The target is a bacterial SCP orthologue domain-containing protein from Actinospica acidithermotolerans.

Target sequence: MDRKELAAAVRESVRAFAQKVPGRSVELRVPPFVAVQCVEGPRHTRGTPPNIVETDAATWLALADGSLVWADAIADGRVRASGPRSDLSAFLPL

Starting antibody Fv, numbered sequentially along each chain: VH: QVQLQQSGAELVRPGTSVKMSCKAAGYTFTNLDIGWIKQRPGHGLEWIGDIFRPFGITNYNEKFKVKATLTADTSSVTAYMQLSSLTSEDSAIYYCTRLPGSEGNYWGQGTLVTVSA VL: DIVMTQSPSSLAMSVGQKVTLSCKSSQSLPDEEYEINTFAWYQQKPGQSPKMLVYFVSRRASGVPDRFIGSGSGTDFTLTISSVQAEDLADYFCQQTSDDTVTFGAGTKLELK

Backbone model:
């Protein structure tokens, strides 16, 4: 897998997540490749959003394909999730 | 707080190679995507390439594909860049950084390379 | 490859004046309803590493004063310093990462009169 393939896989899966779980209440970030808004709920329009999920590309892809369970990723510090709507476990794997 | 620490300044002769390091400290993620940036007076900031450590995947700016080699140590949070066949055009400050896609953006202090006959 | 064009190349200002720096991209940068634009602004003081001022077009990084205001969409982006201070003497760079490459503008040098 080269860099271009990794970027495409991350971007495609994050965009697919946002389409599966549309909304503007959670900001899902997989730096440096992509960030999207997702999950139904109140839209946040100022500064830093109240619900953030941030992780790396390898962790995101493992969550998306089901080889890593959300609870384990949180416990291992592989995902930063903050805010009351930041638990994405019900929507994974894709 | 993530902190990127780079190796010290290098004074080298034309035609030789130099290898510099970038070590992450205070990092909570096990996976690290490190970008390398060249800065010369009057030439701004030029992206050399990046390495995504978990997969060993490199991506180079075509301009630097022959000049630079990016590697990483799998047993520590250290990335390396080697510059080959040095010329005076390679005299610059070289930064390592985690490029933006989140509110956290981290730059090393830079490694000065001076190529002098 | 996306070319980032900054203007002006340099600017001399007095303390308290409003400054607007421009960065134009050669292609429209993503700003879709569900996809966030990763455009950023950096400040670099003499002898220091670049420091992120603004990310996602308009969000100030931690510890960045309120006088720094980022805005824009499509191809046109601005950084406004509402009341320039002496410590704002620096080079300012814009950056994009939307096309699997990283490109920076050539920079704007802010000098005090």
């Amino acid at each position: 897998m080269d860099r271009k393939e990794l970027a495409a896989a991350v971007r495609e899966s994050v965009r697919a997540f946002a389409q599966k779980v549309p909304g503007r209440s959670v900001e899902l970030r997989v730096p440096p490749f992509v960030a999207v808004q997702c999950v139904e709920g109140p839209r946040h329009t100022r500064g830093t959003p109240p619900n953030i999920v941030e992780t790396d590309a390898a962790t995101w892809l493992a969550l998306a394909d089901g080889s890593l369970v959300w609870a384990d990723a949180i416990a291992d510090g592989r995902v930063r999730a903050s805010g009351p709507r930041s638990d994405l476990s019900a929507f994974l794997p894709l | 707080q993530v902190q990127l620490q780079q190796s010290g300044a290098e004074l080298v002769r034309p035609g030789t190679s130099v290898k510099m390091s970038c070590k992450a400290a205070g990092y909570t993620f096990t996976n690290l995507d490190i970008g390398w940036i060249k800065q010369r007076p009057g030439h701004g900031l030029e992206w050399i390439g990046d390495i995504f450590r978990p997969f060993g995947i490199t991506n180079y700016n075509e301009k630097f594909k022959v000049k630079a080699t990016l590697t990483a140590d799998t047993s520590s949070v250290t990335a390396y860049m080697q510059l080959s066949s040095l010329t005076s055009e390679d005299s610059a400050i070289y930064y390592c950084t985690r490029l933006p896609g989140s509110e956290g953006n981290y730059w090393g202090q830079g490694t000065l390379v001076t190529v002098s006959a | 490859d996306i070319v980032m064009t900054q203007s002006p190349s340099s600017l001399a200002m007095s303390v308290g004046q409003k400054v607007t720096l421009s960065c134009k991209s050669s292609q429209s940068l993503p700003d879709e309803e569900y996809e966030i634009n990763t455009f950023a602004w950096y400040q670099q003081k003499p002898g220091q590493s670049p420091k992120m001022l603004v990310y996602f077009v308009s969000r100030r990084a931690s510890g960045v004063p309120d006088r720094f205001i980022g805005s824009g969409s499509g191809t046109d982006f601005t950084l406004t310093i509402s009341s320039v201070q002496a410590e704002d003497l620096a080079d300012y760079f814009c950056q994009q990462t939307s096309d699997d490459t990283v490109t920076f503008g050539a920079g704007t040098k802010l000098e005090l009169k």

Every structure and binding outcome here is a prediction from a modeled interface, not a measurement.

Step 1 makes heavy D33S and D50R with light Y34G and I36M. Heavy Asp33 grazes target Arg3 and Pro32, while heavy Asp50 forms a salt bridge with Arg3. Light Tyr34 and Ile36 make backbone hydrogen bonds to target Gln37 and Ala35, respectively. The verdict: this variant is predicted to bind far worse. No reliable pose emerges, but replacing two acids near Arg3, one with a like charge, is a plausible cause. The starting design remains the current lead.

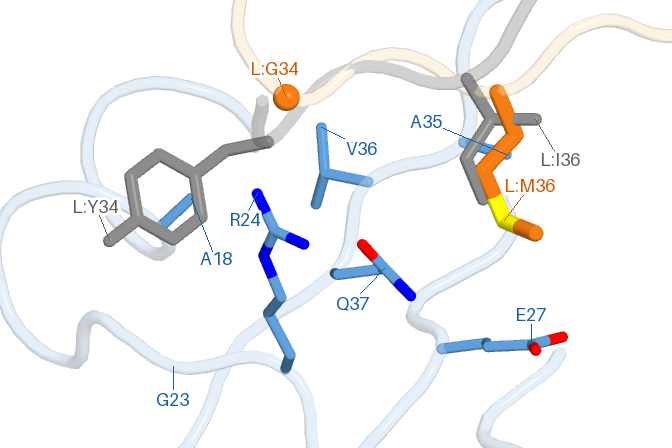
Light I36M and Y34G near target Glu27, Ala35 and Gln37, with old side chains gray, new ones orange and target residues blue. Throughout, dashed lines are the polar contacts of just the one model drawn; some don't hold up in repeat predictions, and the text doesn't count them.

Step 2 pairs heavy F29E with G101E. Heavy Phe29 rests against target Arg78, and heavy Gly101, in CDR-H3, just reaches target Pro31. The model marks this as probably a worse binder, and it is dropped. Its placement is uncertain, though a carboxylate may sit poorly beside a nonpolar proline ring.

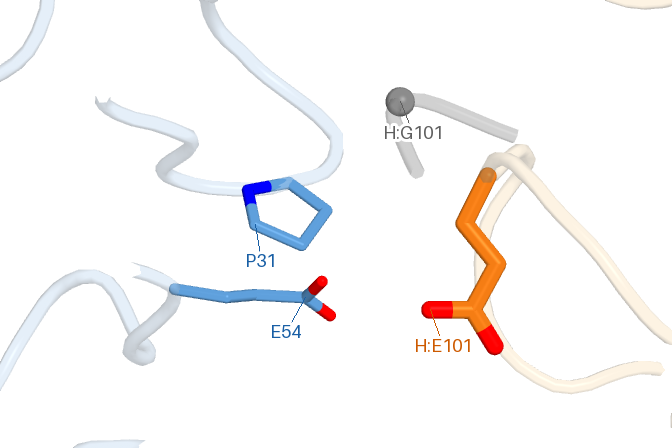
Heavy G101E, laid onto the earlier design's pose, with target Pro31 and Glu54.

Step 3 introduces heavy N31G and S102D. Heavy Asn31 hydrogen-bonds to target Asp56, while heavy Ser102 touches target Pro31 and hydrogen-bonds to Glu54. The predicted hold on the target is looser, so the current lead stands. There is no dependable pose to inspect, but the new aspartate could repel Glu54.

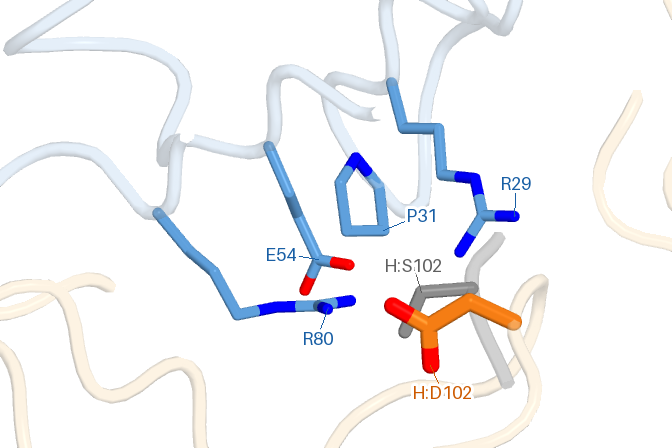
Heavy S102D with target Arg29, Pro31, Glu54 and Arg80.

Step 4 combines heavy D33Y, F52T and F55I with light Y34E. Both heavy phenylalanines lie against target Leu6 and Ala58; heavy Asp33 is near target Arg3, and light Tyr34 bonds to target Gln37. Compared with the current lead, these changes produce far looser predicted binding and are discarded. The model cannot settle on a pose, leaving lost aromatic packing and the lost acid as possible explanations.

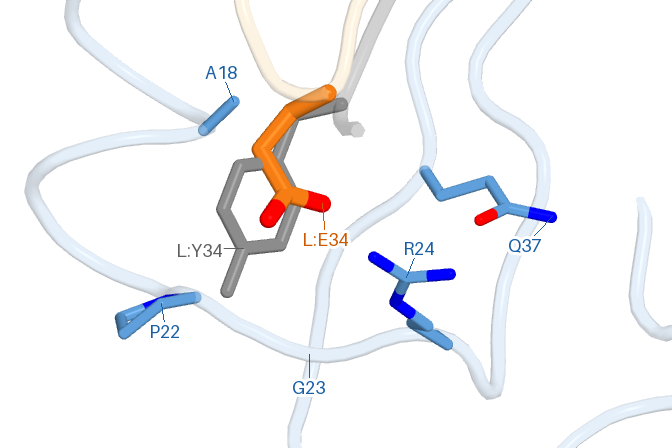
Light Y34E with target Pro22, Arg24 and Gln37.

Step 5 makes heavy I57D and light E35Y, I36Y and D100Y. Heavy Ile57 contacts target Met1, Asp2, Arg3 and Leu6, and light Ile36 lies on target Glu27 and Ala35. Light Glu35 and Asp100 form salt bridges with target Arg15 and Arg11, respectively. This variant is expected to bind far worse and is set aside. No trustworthy pose results, but tyrosine cannot supply either salt bridge, which probably contributes.

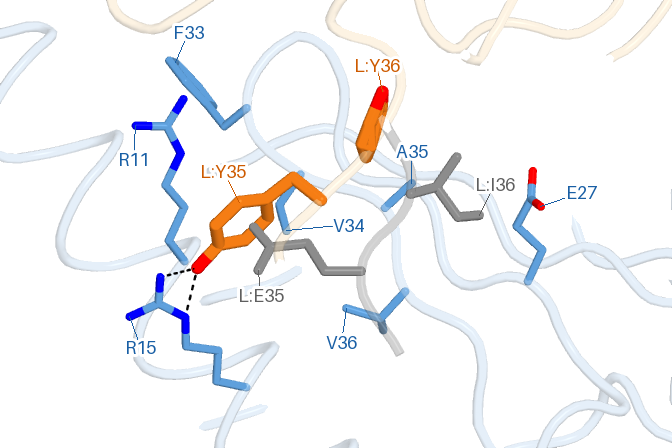
Light I36Y and E35Y with target Arg11, Arg15, Glu27 and Ala35.

Step 6 brings heavy I57L, P100A and G101M with light Y34N. Heavy Ile57 covers the target's N-terminus, heavy Pro100 and Gly101 skim target Pro32 and Pro31, and light Tyr34 bonds to target Gln37. The prediction is a better binder, which becomes the current lead. Heavy Met101 now lies along the target from Pro31 through Ala35. Heavy Leu57 keeps the old contacts except Met1, heavy Ala100 grazes Pro31, and light Asn34 preserves the backbone bond. Salt bridges to target Arg24 and Arg80 disappear. Covering a nonpolar stretch with a flexible methionine may outweigh those losses, although no change is tested alone.

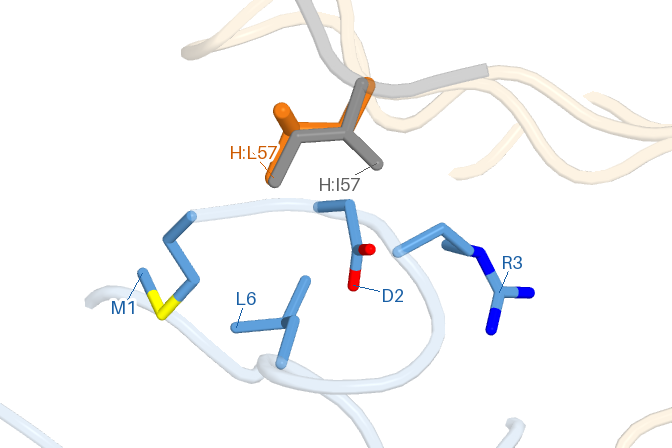
Heavy I57L with target Met1, Asp2, Arg3 and Leu6.

Step 7 tries heavy N31K and L99N. Heavy Asn31 hydrogen-bonds to target Asp56, and heavy Leu99 contacts target Pro32. The modeled hold is neither tighter nor looser, and the current lead is kept. Heavy Lys31 only brushes Asp56 and Arg78, while heavy Asn99 still meets Pro32. The Asp56 bond therefore seems dispensable, unless the two changes offset each other.

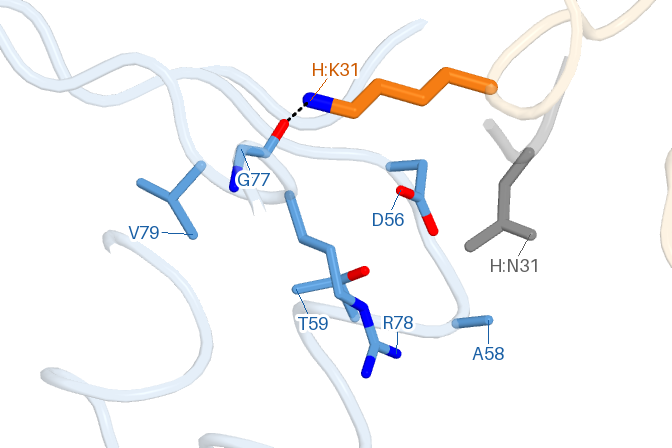
Heavy N31K with target Asp56, Ala58 and Arg78.

Step 8 makes heavy F29W and L57R. Heavy Phe29 has no stable contact in the current lead, whereas heavy Leu57 touches target Asp2, Arg3 and Leu6. The pair produces far looser predicted binding and is rejected. Without a credible pose, the cause is conjectural: arginine may repel Arg3, or tryptophan may distort its own loop.

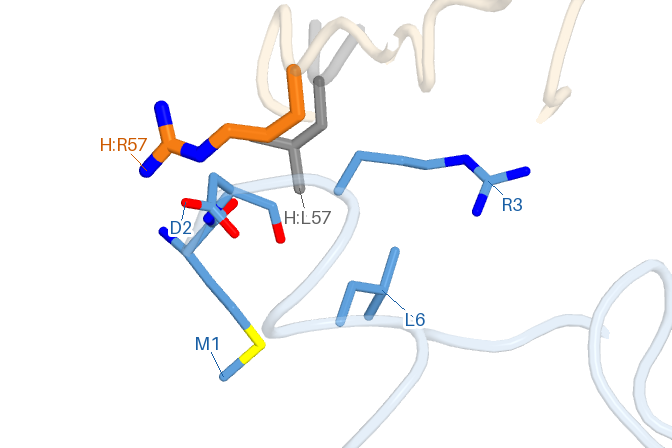
Heavy L57R with target Asp2, Arg3 and Leu6.

Step 9 joins heavy D33G to light I36P, S98T and D100S. Heavy Asp33 now forms a salt bridge with target Arg3, and light Asp100 with both Arg3 and Arg11. Light Ile36 lies along target Ala35 to Gln37, and light Ser98 grazes Arg11. This variant is predicted to bind worse and is not kept. The pose shifts, and those salt bridges vanish, though light Ser100 makes a backbone hydrogen bond with Arg3 and a bridge to target Arg24 returns. Light Pro36, lacking an amide hydrogen, loses the backbone bond to Ala35. Both kinds of loss plausibly matter.

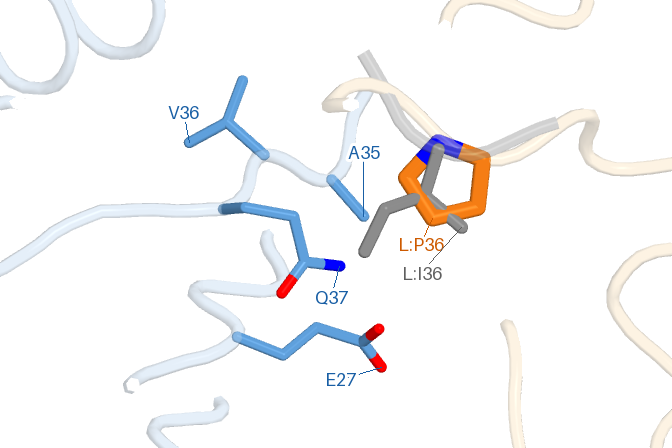
Light I36P with target Glu27, Ala35, Val36 and Gln37.

Step 10 makes heavy N31S and L32Y with light E32K and I36L. Heavy Asn31 bonds to target Asp56, and heavy Leu32 has no regular partner. Light Glu32 rests on target Arg15, and light Ile36 bonds to target Ala35. The model rates this a better binder, and it becomes the current lead. Heavy Ser31 hydrogen-bonds to both Asp56 and the backbone of target Ala58, and heavy Phe29 settles against target Glu54 to Asp56. Light Leu36 retains its backbone bond, while heavy Tyr32 makes no steady contact. A better-seated CDR-H1 may explain the gain, despite light Lys32 placing a like charge beside Arg15.

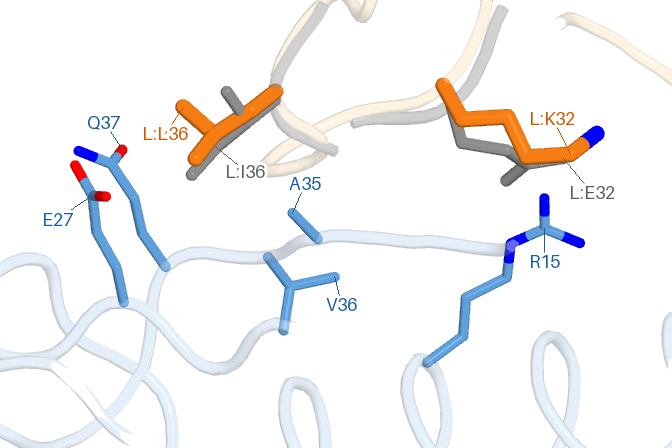
Light I36L and E32K with target Arg15, Glu27, Ala35 and Gln37.

Step 11 tests heavy D33W, N59D and M101A with light K32Q. Heavy Asp33 and Asn59 both meet target Arg3, heavy Met101 spans target Pro31 to Ala35, and light Lys32 sits by target Arg15. The predicted hold is far looser, so the current lead stays. Heavy Trp33 packs against Arg3, Pro32 and Phe33 but gives up its salt bridge, while heavy Asp59 gains one. Light Gln32 removes the like charge. Heavy Ala101, however, hardly reaches Pro31, and heavy Phe29 loses its contacts. The lost packing probably outweighs the gains.

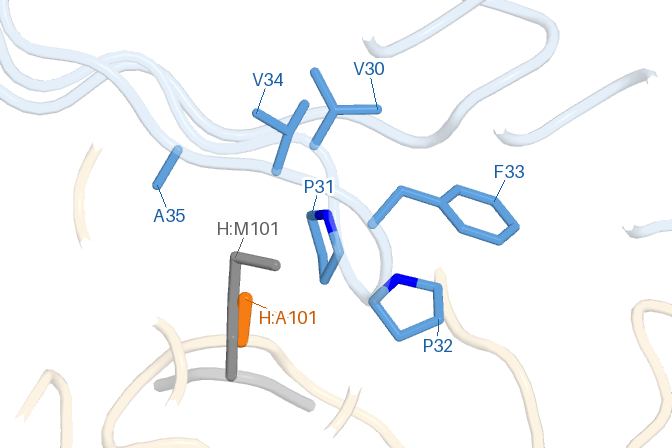
Heavy M101A with target Pro31 through Ala35.

Step 12 makes heavy N105D and light T38L, at positions with no consistent target contact. Compared with the current lead, the pair produces tighter predicted binding and is adopted. Heavy Asp105 still has no partner, and light Leu38 only grazes target Pro32 and Phe33. Elsewhere, heavy Phe52 gains contact with target Phe33, and light Glu35 with target Val36. The changed residues' own contacts explain little, so the effect may be indirect.

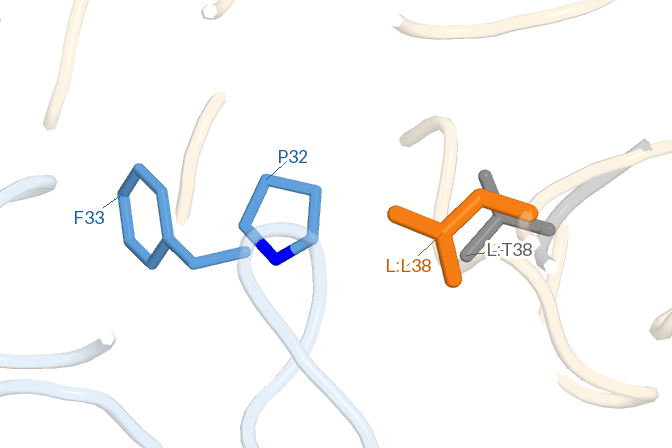
Light T38L with target Pro32 and Phe33.

Step 13 combines heavy F52S with light T97S and S98V. Heavy Phe52 lies against target Leu6, Phe33 and Ala57; neither light residue makes a lasting contact. This variant is expected to bind better and takes over as the current lead. Heavy Ser52 hydrogen-bonds to target Arg3, and the light changes add only a faint touch on target Pro32. Heavy Tyr32 now packs against target Pro31 and hydrogen-bonds to Glu54, as heavy Phe29 withdraws. Removing the bulky ring may let the heavy loops reseat.

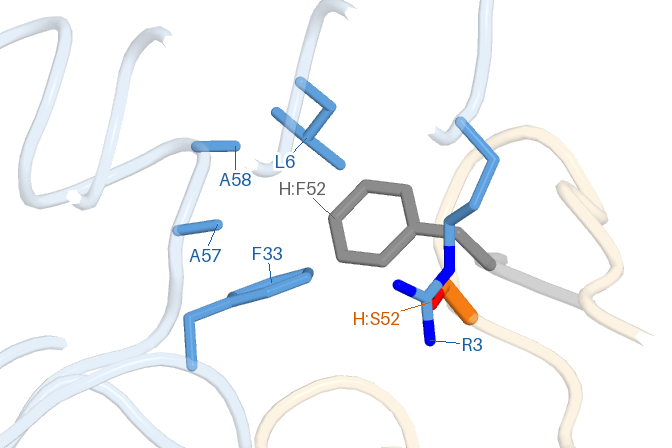
Heavy F52S with target Arg3, Leu6, Phe33 and Ala57.

Step 14 makes heavy T30I and S102R with light D100T. Heavy Thr30 skims target Asp56, heavy Ser102 now hydrogen-bonds to target Arg29, and light Asp100 bridges target Arg3 and Arg11. The model marks this as a far worse binder, and it is dropped. Light Thr100 loses both salt bridges, heavy Arg102 lands near Arg3, and heavy Tyr32 loses its contacts. Removing negative charge while adding positive charge probably suits this arginine-rich surface badly.

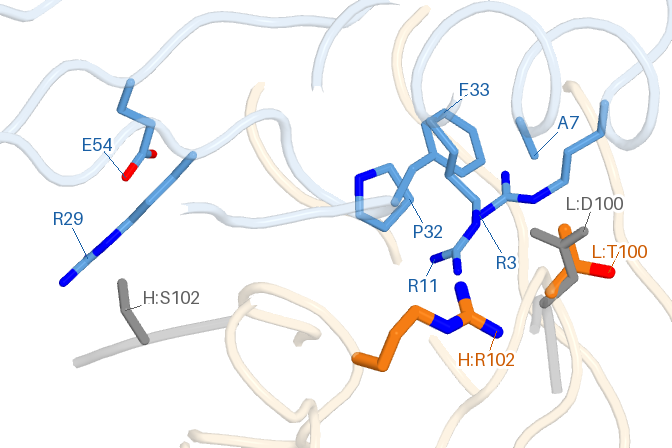
Light D100T and heavy S102R with target Arg3, Arg11, Arg29 and Pro32.

Step 15 restores starting residues through heavy S31N, L57I, A100P and M101G. Heavy Ser31 now only grazes target Asp56, heavy Leu57 touches target Arg3, and heavy Ala100 skims target Pro31 and Glu54. Heavy Met101 covers target Arg29, Pro31, Pro32 and Val34. The predicted hold is far looser, and the current lead stands. Heavy Gly101 gives up all that packing, while heavy Ile57 and Tyr32 disengage. As in step 11, emptying position 101 is a likely contributor.

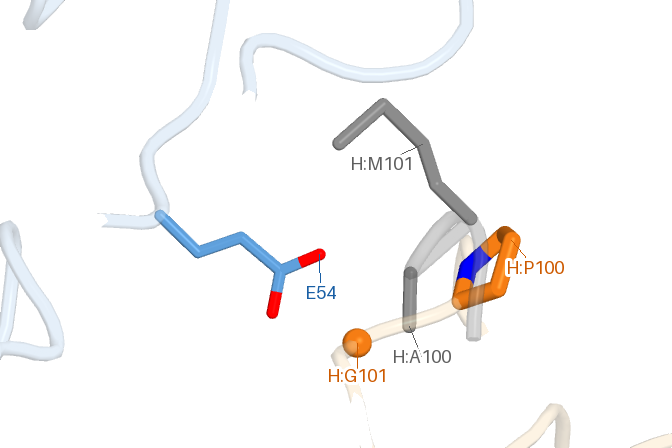
Heavy M101G and A100P with target Glu54, the old binder laid onto the new pose.

Step 16 makes heavy S31N, S52F, L57I and M101I. Heavy Ser31 grazes target Asp56, heavy Ser52 and Leu57 meet target Arg3, and heavy Met101 lies on the patch around target Pro31. These changes produce looser predicted binding and are not kept. Heavy Asn31 regains its Asp56 bond, and heavy Phe52 and Ile57 reach target Leu6, but the serine's bond to Arg3 goes. Heavy Ile101 holds Pro31, Pro32 and Val34 without reaching Arg29, and light Glu35 leaves target Val34 and Val36. The loss is smaller than in step 15, consistent with isoleucine partly replacing methionine, though other positions also differ.

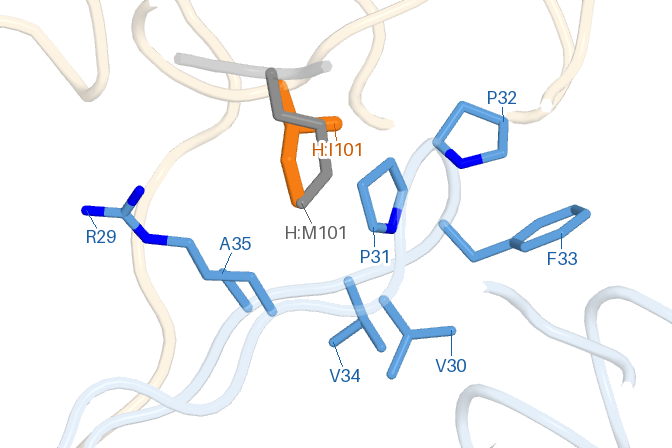
Heavy M101I with target Arg29, Pro31, Pro32 and Val34.

The best design comes from step 13 and also carries the changes of steps 6, 10 and 12. It has a confidently modeled interface and is predicted to bind far better than the start.

Final design: VH: QVQLQQSGAELVRPGTSVKMSCKAAGYTFTSYDIGWIKQRPGHGLEWIGDISRPFGLTNYNEKFKVKATLTADTSSVTAYMQLSSLTSEDSAIYYCTRLAMSEGDYWGQGTLVTVSA VL: DIVMTQSPSSLAMSVGQKVTLSCKSSQSLPDKENELNLFAWYQQKPGQSPKMLVYFVSRRASGVPDRFIGSGSGTDFTLTISSVQAEDLADYFCQQSVDDTVTFGAGTKLELK

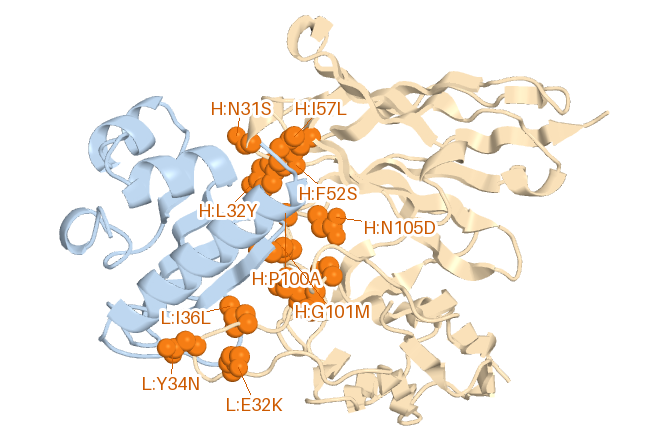
The final complex, with the target pale blue, the binder pale orange and side chains that differ from the start as orange spheres.

The predictions favor a binder that meets the target's helical arginines with acids: heavy Asp33 and Asp50 for Arg3, light Asp100 for Arg3 and Arg11, and light Glu35 for Arg15. Over target Pro31, Pro32 and Val34, they favor a long nonpolar side chain at heavy 101, with methionine the best supported. Along the target's strand, light 34 and 36 supply backbone bonds to Gln37 and Ala35, with asparagine and leucine in the best design, while light Arg59 pairs with target Glu27. Small hydroxyl side chains at heavy 52 and 102 suit target Arg3 and Arg29, and heavy Tyr32 suits target Glu54.

The predictions disfavor removing those acids, adding arginine near target Arg3, shortening heavy 101, placing charge at heavy 57 or 102, and putting proline at light 36. Because every step alters several residues, each preference is an inference from combined changes.